Side-chain swaps in a minibinder against a PITH domain-containing protein

The starting design was a 72-residue minibinder of two helices, and the prediction could not say with confidence how it sat on its target, a PITH domain-containing protein from Plasmodiidae. All structures and binding changes here were computed, and none was measured.

The target sequence, which may be one domain of the protein: MPISHHEGCGCKHADEVLRGGEFLLRYMDVEKVTALNEQVPGSCKKILKRYDDRLSPANCESDADHELIINIPFTSPCKIVSLFLIGGEEGSYPKKVKIYANREDIDFENVHDFKCVQELDLSEDYHAAVEYPLKVTSLFNVTHLTLYFCENYGAETTKIFYIGLKGVGTNYTRKAVEAVYEASPNLSDHKVKGAASKMNFSFDAF

The starting binder: GLEAEIAFLRMIIARLRALLKRTIASVKAAKAAGDEEAAEVYKKMKRKLIKIIYILNQRLEEVEEELRRQQQ

The two are predicted to dock like this:
């Protein structure tokens, strides 16, 4: 049974934990994040930031035209519930994104041959204040997310400063090494990899 | 060696990016002229160039990582 708290204690309600989730950055395999049509190779890795760092100037810009495909692999399956984004100014902000899950073969030649999970119309939000709800029934067991930025607000290129995802991760890596249950559930998370993933018994979230 | 391969890959990638830029301009020009057949030809070229550039950037990254490993 989920833990619930009455109003005024500052604690999350159970459905807020299940629905809102946590930022999924720690479950992203950032070193393996790639993009098609990025101007500076590797720049797509730099836009996967902590929310508190979302305003930092590192960005990913498309090359030559406005289209950009970003591939985000996860280290363990995740349930994804919402998206946050900060784009560029002067028309470089993405206007539309198409979302694909659990395919590693999406490219510009075949992207239109597959039905996307969801298509979002994006507002020019420079603070990641808008939380875009995602179709969770199609995104409950995601190991690889593809974001196809197919349209922008009129500039020659598309520029992205921040992509944030919220949801519920699994700590499969910790689960696979159950021998490190160790004497302390939270101390297995003092293994450097587990501190933020106390969503299970060491995290209290699943 | 590895330094020479890196220099070669960077040179080829730069040339392909220049070609990609011209190809994208050709898509725009064909669309503006209402020539959808030509636009589709240039779009196919664009898609192939992006894929080739991606593959070469992946190889470049591999060679750069190997060089760093050998220099440690």

Each round made its swaps on the parent, meaning the best design up to that point, and was judged against it.

Round 1. I50→Y and N57→Q were made together on the binder's second helix, where neither old residue had assignable contacts. The pair was predicted to disfavor complex formation and was dropped. The variant could not be placed reliably either, so there was no telling whether the bulky ring or the longer amide was responsible.

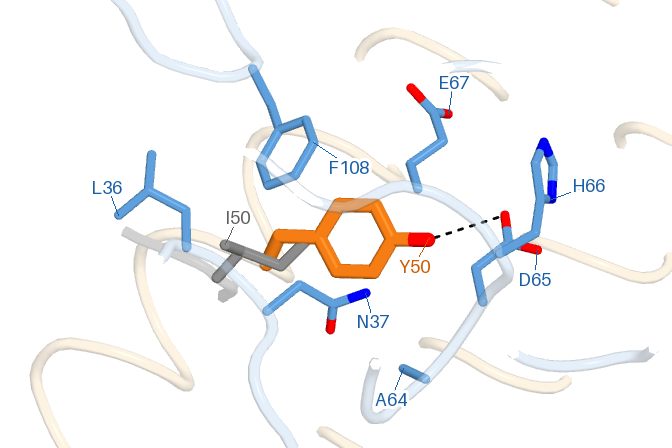
Binder swap I50→Y with target residues including L36, N37, D65 and F108, the old side chain in gray, the new one in orange and the target's residues in blue. The close-ups each come from a single predicted structure, whose polar contacts are dashed; some don't hold up in repeat predictions, and the text doesn't count them.

Round 2. I24→R put a long, charged side chain on the first helix, and Y54→N replaced a ring on the second with a small amide. Neither old residue had known partners. With these swaps, modelled binding appeared diminished, and the parent stayed. Losing two large, mostly nonpolar side chains may have mattered, but the placement remained too uncertain to check.

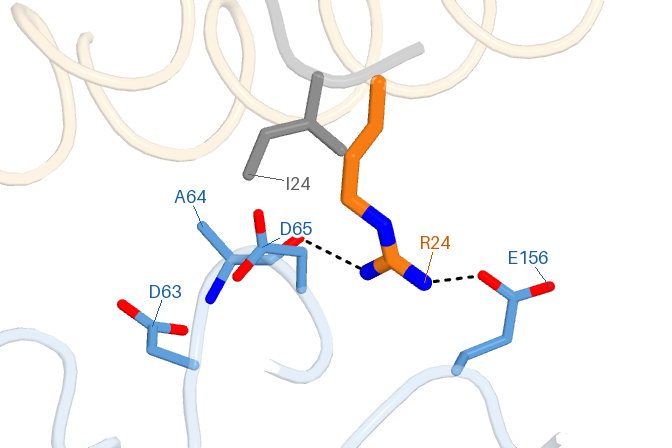
Binder swap I24→R with target D63, A64, D65 and E156.

Round 3. K21→S shortened a first-helix lysine, again of unknown contacts, and removed its charge. The complex was expected to be about as stable as before, and the swap was not kept. The binder still had no well-defined position on the target.

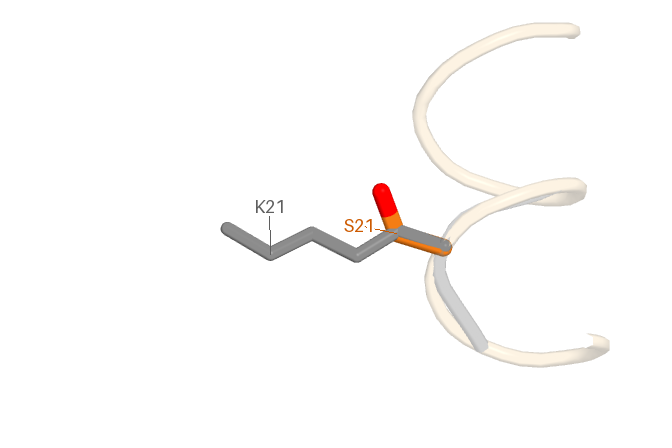
Binder swap K21→S, with the old binder overlaid on the new pose and no target residue near enough to draw.

Round 4. R22→E and A29→E introduced two acids on the first helix, at positions with no established partners. The prediction was that they left complex formation essentially unaffected, so the parent stood. Making this stretch more negative did nothing to settle where the binder sat.

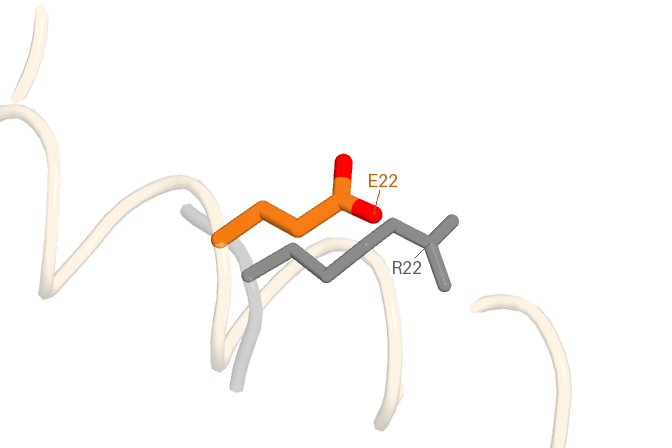
Binder swap R22→E, with no target residue close enough to show.

Round 5. I24→V trimmed one carbon from a first-helix side chain, while K48→R exchanged one positive residue for another on the second helix. Neither old residue could be placed against the target. In the presence of both, predicted binding appeared greatly enhanced, and this variant became the parent. The binder now had a definite seat. Its V24 lay against target A64, its I50 met target L36, N37 and F108, and its R48 only grazed target E109. The smaller valine may have let the helix approach the A64 loop, although the swaps came together and neither could be given the credit.

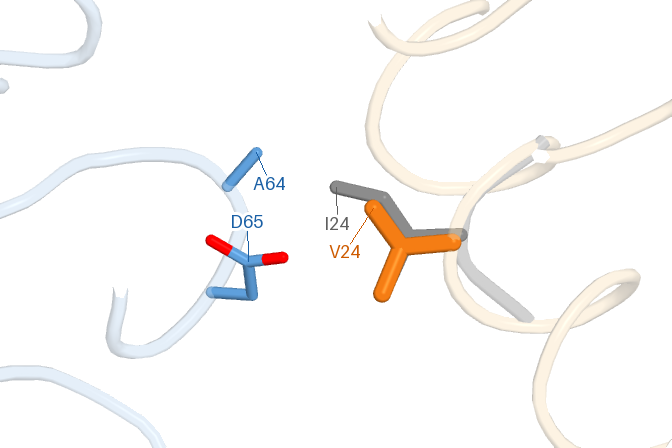
Binder swap I24→V with target A64 and D65, the old binder superposed on the new pose.

Round 6. V24→L enlarged the binder residue that rested on target A64. With leucine there, the complex was predicted to be far less stable, and valine was retained. L24 reached both A64 and D65 of the target, but binder I50 lost its contact with target L36. I inferred that there was little room here, and that a longer side chain disturbed the packing of the other helix. That would also fit the poor showing of the designs with isoleucine or arginine at this position.

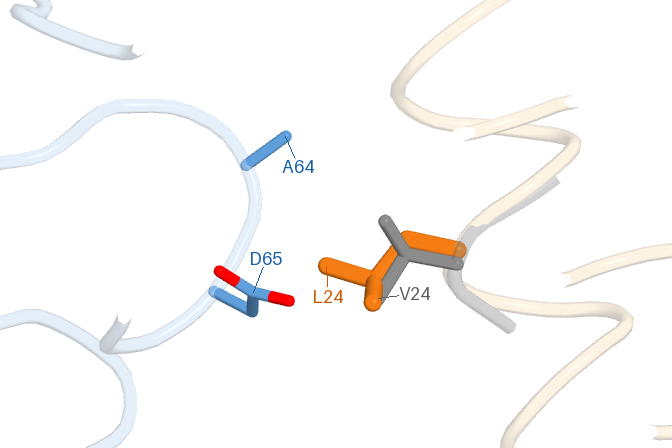
Binder swap V24→L beside target A64 and D65.

Round 7. R59→G and E62→A removed two opposite charges from the second helix, neither in regular contact with the target. In the model they left complex formation about where it was, and they were not carried forward. The binder moved, but the new residues found no lasting partners either, which probably explained the indifference.

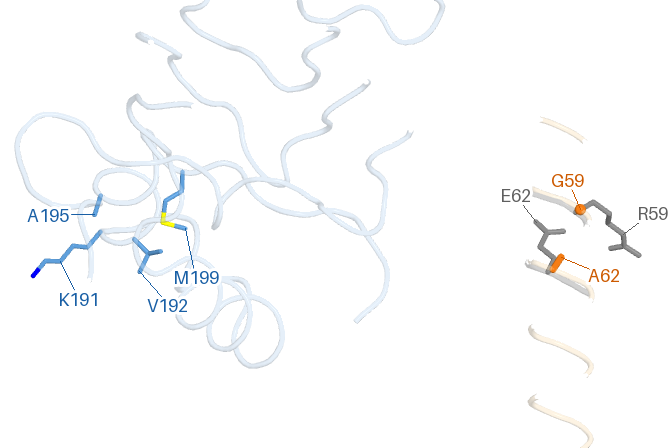
Binder swaps R59→G and E62→A with target K191, V192, A195 and M199.

Round 8. I50→S put a small hydroxyl side chain in place of the isoleucine nestled against target L36, N37 and F108. Computed binding appeared sharply diminished, and the swap was rejected. The binder could no longer be positioned with confidence. Leucine and phenylalanine offer a greasy surface that serine is too short and polar to cover, so this single swap suggested that I50 was a hydrophobic anchor.

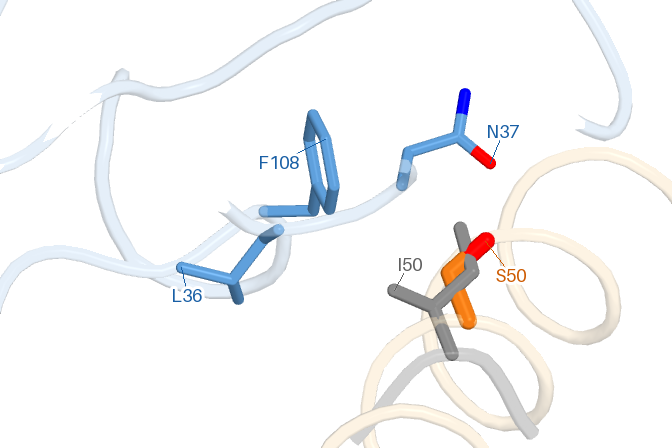
Binder swap I50→S with target L36, N37 and F108.

Round 9. Y54→F took the hydroxyl off a second-helix ring that lay on target T34 and L36. With phenylalanine, the complex was expected to be more stable, and this became the parent. The binder shifted, and F54 touched target A35 as well as T34 and L36, three consecutive residues of a strand. A hydroxyl is costly to bury without a hydrogen-bond partner, and removing it plausibly let the ring settle more closely.

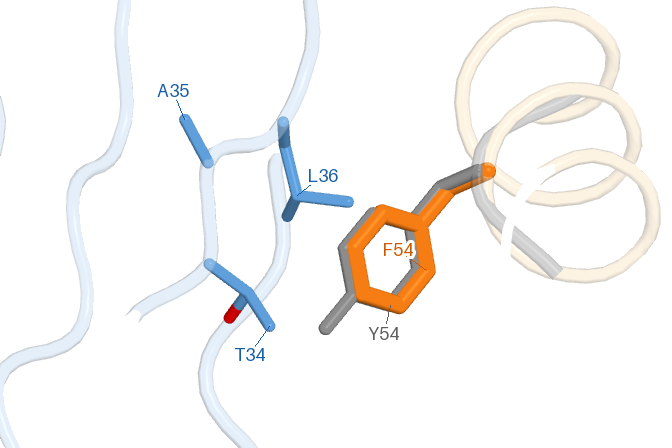
Binder swap Y54→F with target T34, A35 and L36, the old binder overlaid on the new pose.

Round 10. I55→L changed the branching of the next residue along, which had no consistent contact with the target. It was predicted to leave complex formation more or less unaffected, and isoleucine stayed. Leucine did not engage the target either. Successive residues in a helix point about 100 degrees apart, so this side chain probably faced away from the strand under binder F54.

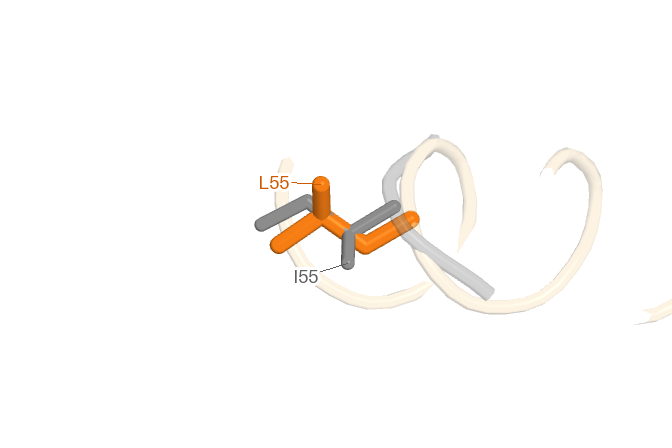
Binder swap I55→L, with no target residue within drawing range.

Round 11. L20→N replaced a first-helix leucine that touched target A64 with a polar residue of similar shape. Modelled binding appeared enhanced, and the swap joined the parent. N20 still met A64, while the binder repositioned and its V24 gained contact with target D65. Target A64 lies between two aspartates, D63 and D65, and an amide may suit that charged neighborhood better than leucine does. The benefit could equally have come from the new seating of V24.

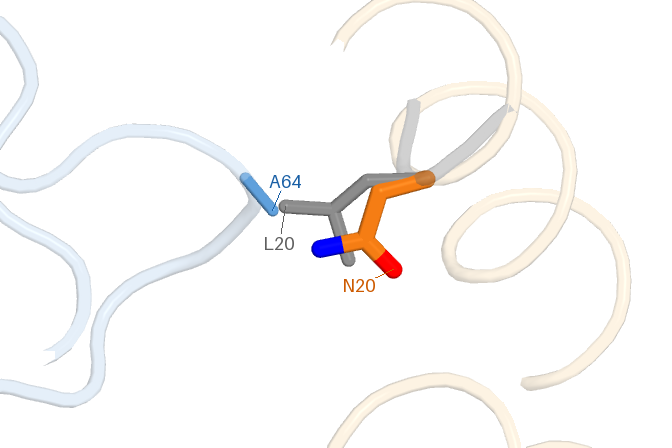
Binder swap L20→N beside target A64, the old binder superposed on the new pose.

Round 12. L16→E added a charge at a first-helix position with no regular target partner, and I50→V shortened the residue lying on target L36, N37 and F108. With both, the complex was predicted to be less stable, and the parent was kept. E16 made no lasting contact, and V50 retained the same partners. Valine may have filled the patch less completely, in keeping with the serine result, but an effect of the glutamate could not be excluded.

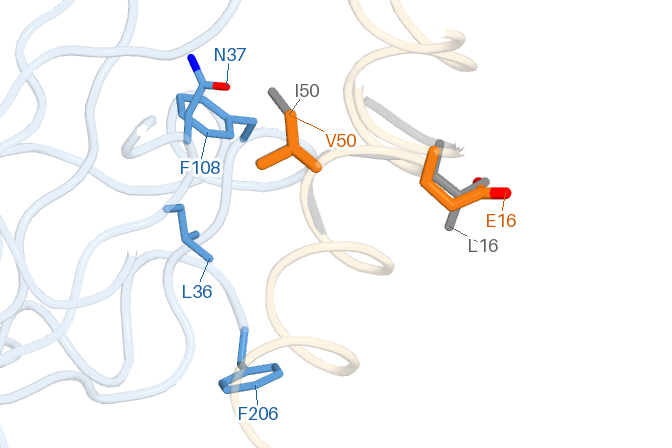
Binder swaps I50→V and L16→E with target L36, N37, F108 and F206.

Round 13. I55→M put a longer, more flexible side chain where isoleucine had no hold on the target. By the prediction, it made little difference to complex formation, and it was not adopted. Although the pose changed, methionine, like leucine before it, found nothing to rest on consistently.

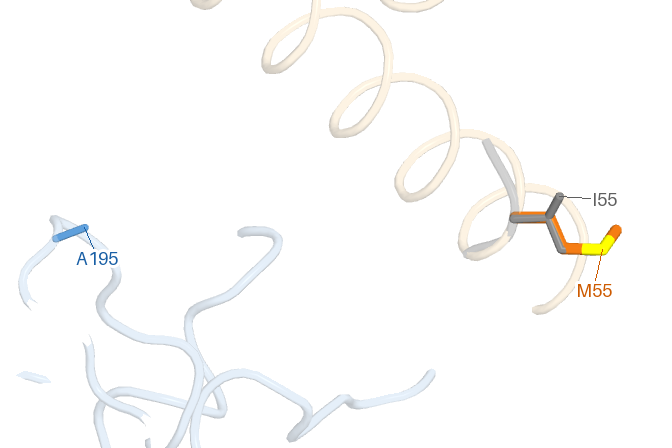
Binder swap I55→M with target A195.

Round 14. L9→A and L19→F shrank one first-helix leucine and enlarged another, neither of which had engaged the target. In their presence, computed binding appeared largely unaffected, and both leucines stayed. The binder moved without bringing either new residue into sustained contact, so size at these positions seemed to matter little to the interface.

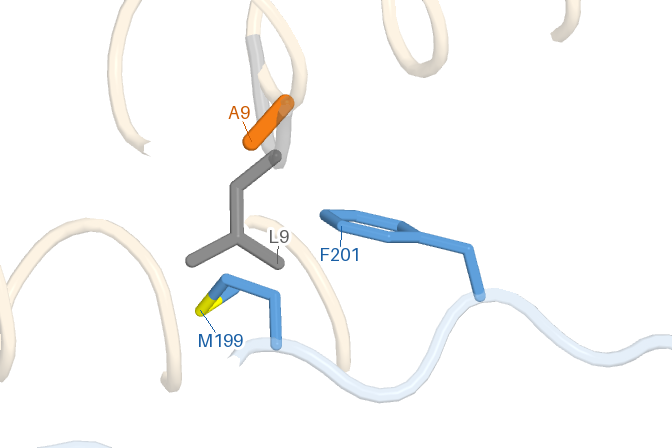
Binder swap L9→A with target M199 and F201.

Round 15. R47→M and N57→A altered two second-helix residues, the arginine lying against target F108 and E109 and the asparagine against target P41. The resulting complex was expected to be less stable, and the pair was discarded. Both new residues kept those partners. As the binder shifted, its R17 gained packing against target Q39 and D63, and its E61 formed a salt bridge with target K45, so the contacts alone did not explain the decline. Losing a positive charge beside an acidic loop was one possible cause, and thinner packing on P41 another.

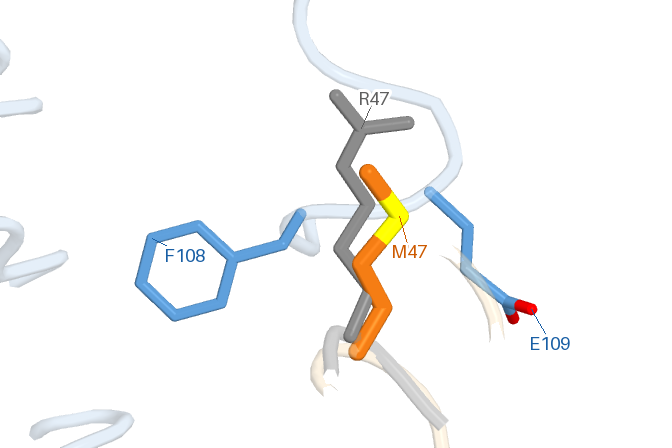
Binder swap R47→M with target F108 and E109.

Round 16. I12→L and R22→E changed two first-helix residues that had no persistent target contacts. They were predicted to leave complex formation about the same, and the parent stood. Neither new residue took hold of the target, but the binder shifted and its K28 lost a salt bridge to target E156. That bridge may therefore have contributed little, as is common for exposed charge pairs.

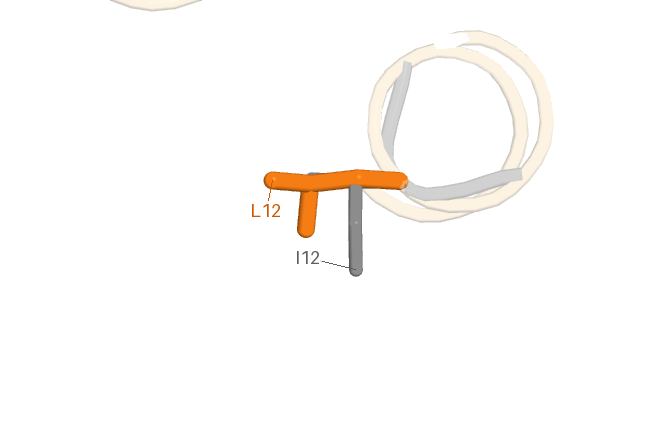
Binder swap I12→L, with the old binder overlaid on the new pose and no target residue near enough to show.

The best design overall was the one from round 11, carrying L20→N, I24→V, K48→R and Y54→F. Its predicted binding was far better than that of the start, and its interface was modelled with confidence.

Its sequence: GLEAEIAFLRMIIARLRALNKRTVASVKAAKAAGDEEAAEVYKKMKRRLIKIIFILNQRLEEVEEELRRQQQ

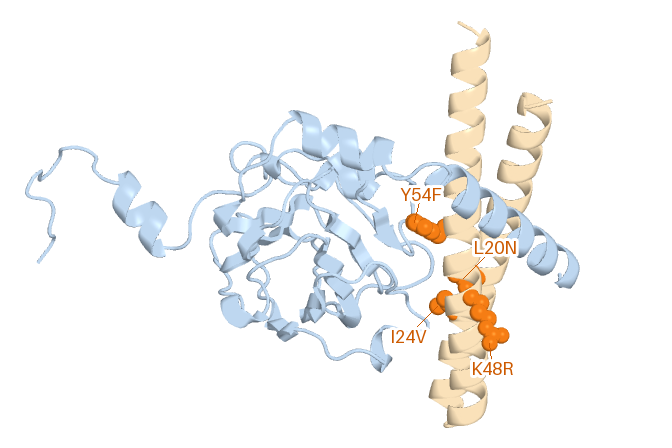
The whole final complex, with the target in pale blue, the binder in pale orange and the side chains that differ from the start as orange spheres.

What the predictions favored against this target was a closely fitted hydrophobic center with a polar, positive rim. On the binder's second helix, position 50 did best with isoleucine over target L36, N37 and F108. Serine there was very costly, and valine and tyrosine each appeared in a losing pair. Position 54 preferred phenylalanine to tyrosine on the target strand from T34 to L36. On the first helix, facing the target loop at A64 and D65, position 24 favored a compact valine and position 20 a polar asparagine over leucine.

Around that center, basic binder residues met the target's acidic loops. Binder R17 formed a salt bridge with target D63, as did K28 with E156, K46 with D65 and E67, and K51 with D107, though none of these was tested by a swap. Binder R47 on target F108 and E109, and binder N57 on target P41, also seemed worth keeping, since replacing them together lowered predicted binding. Swaps at binder positions without lasting contacts, such as 9, 12, 19, 22, 55, 59 and 62, offered little. Above all, the predictions argued against extra bulk at position 24 and against a small polar side chain at position 50.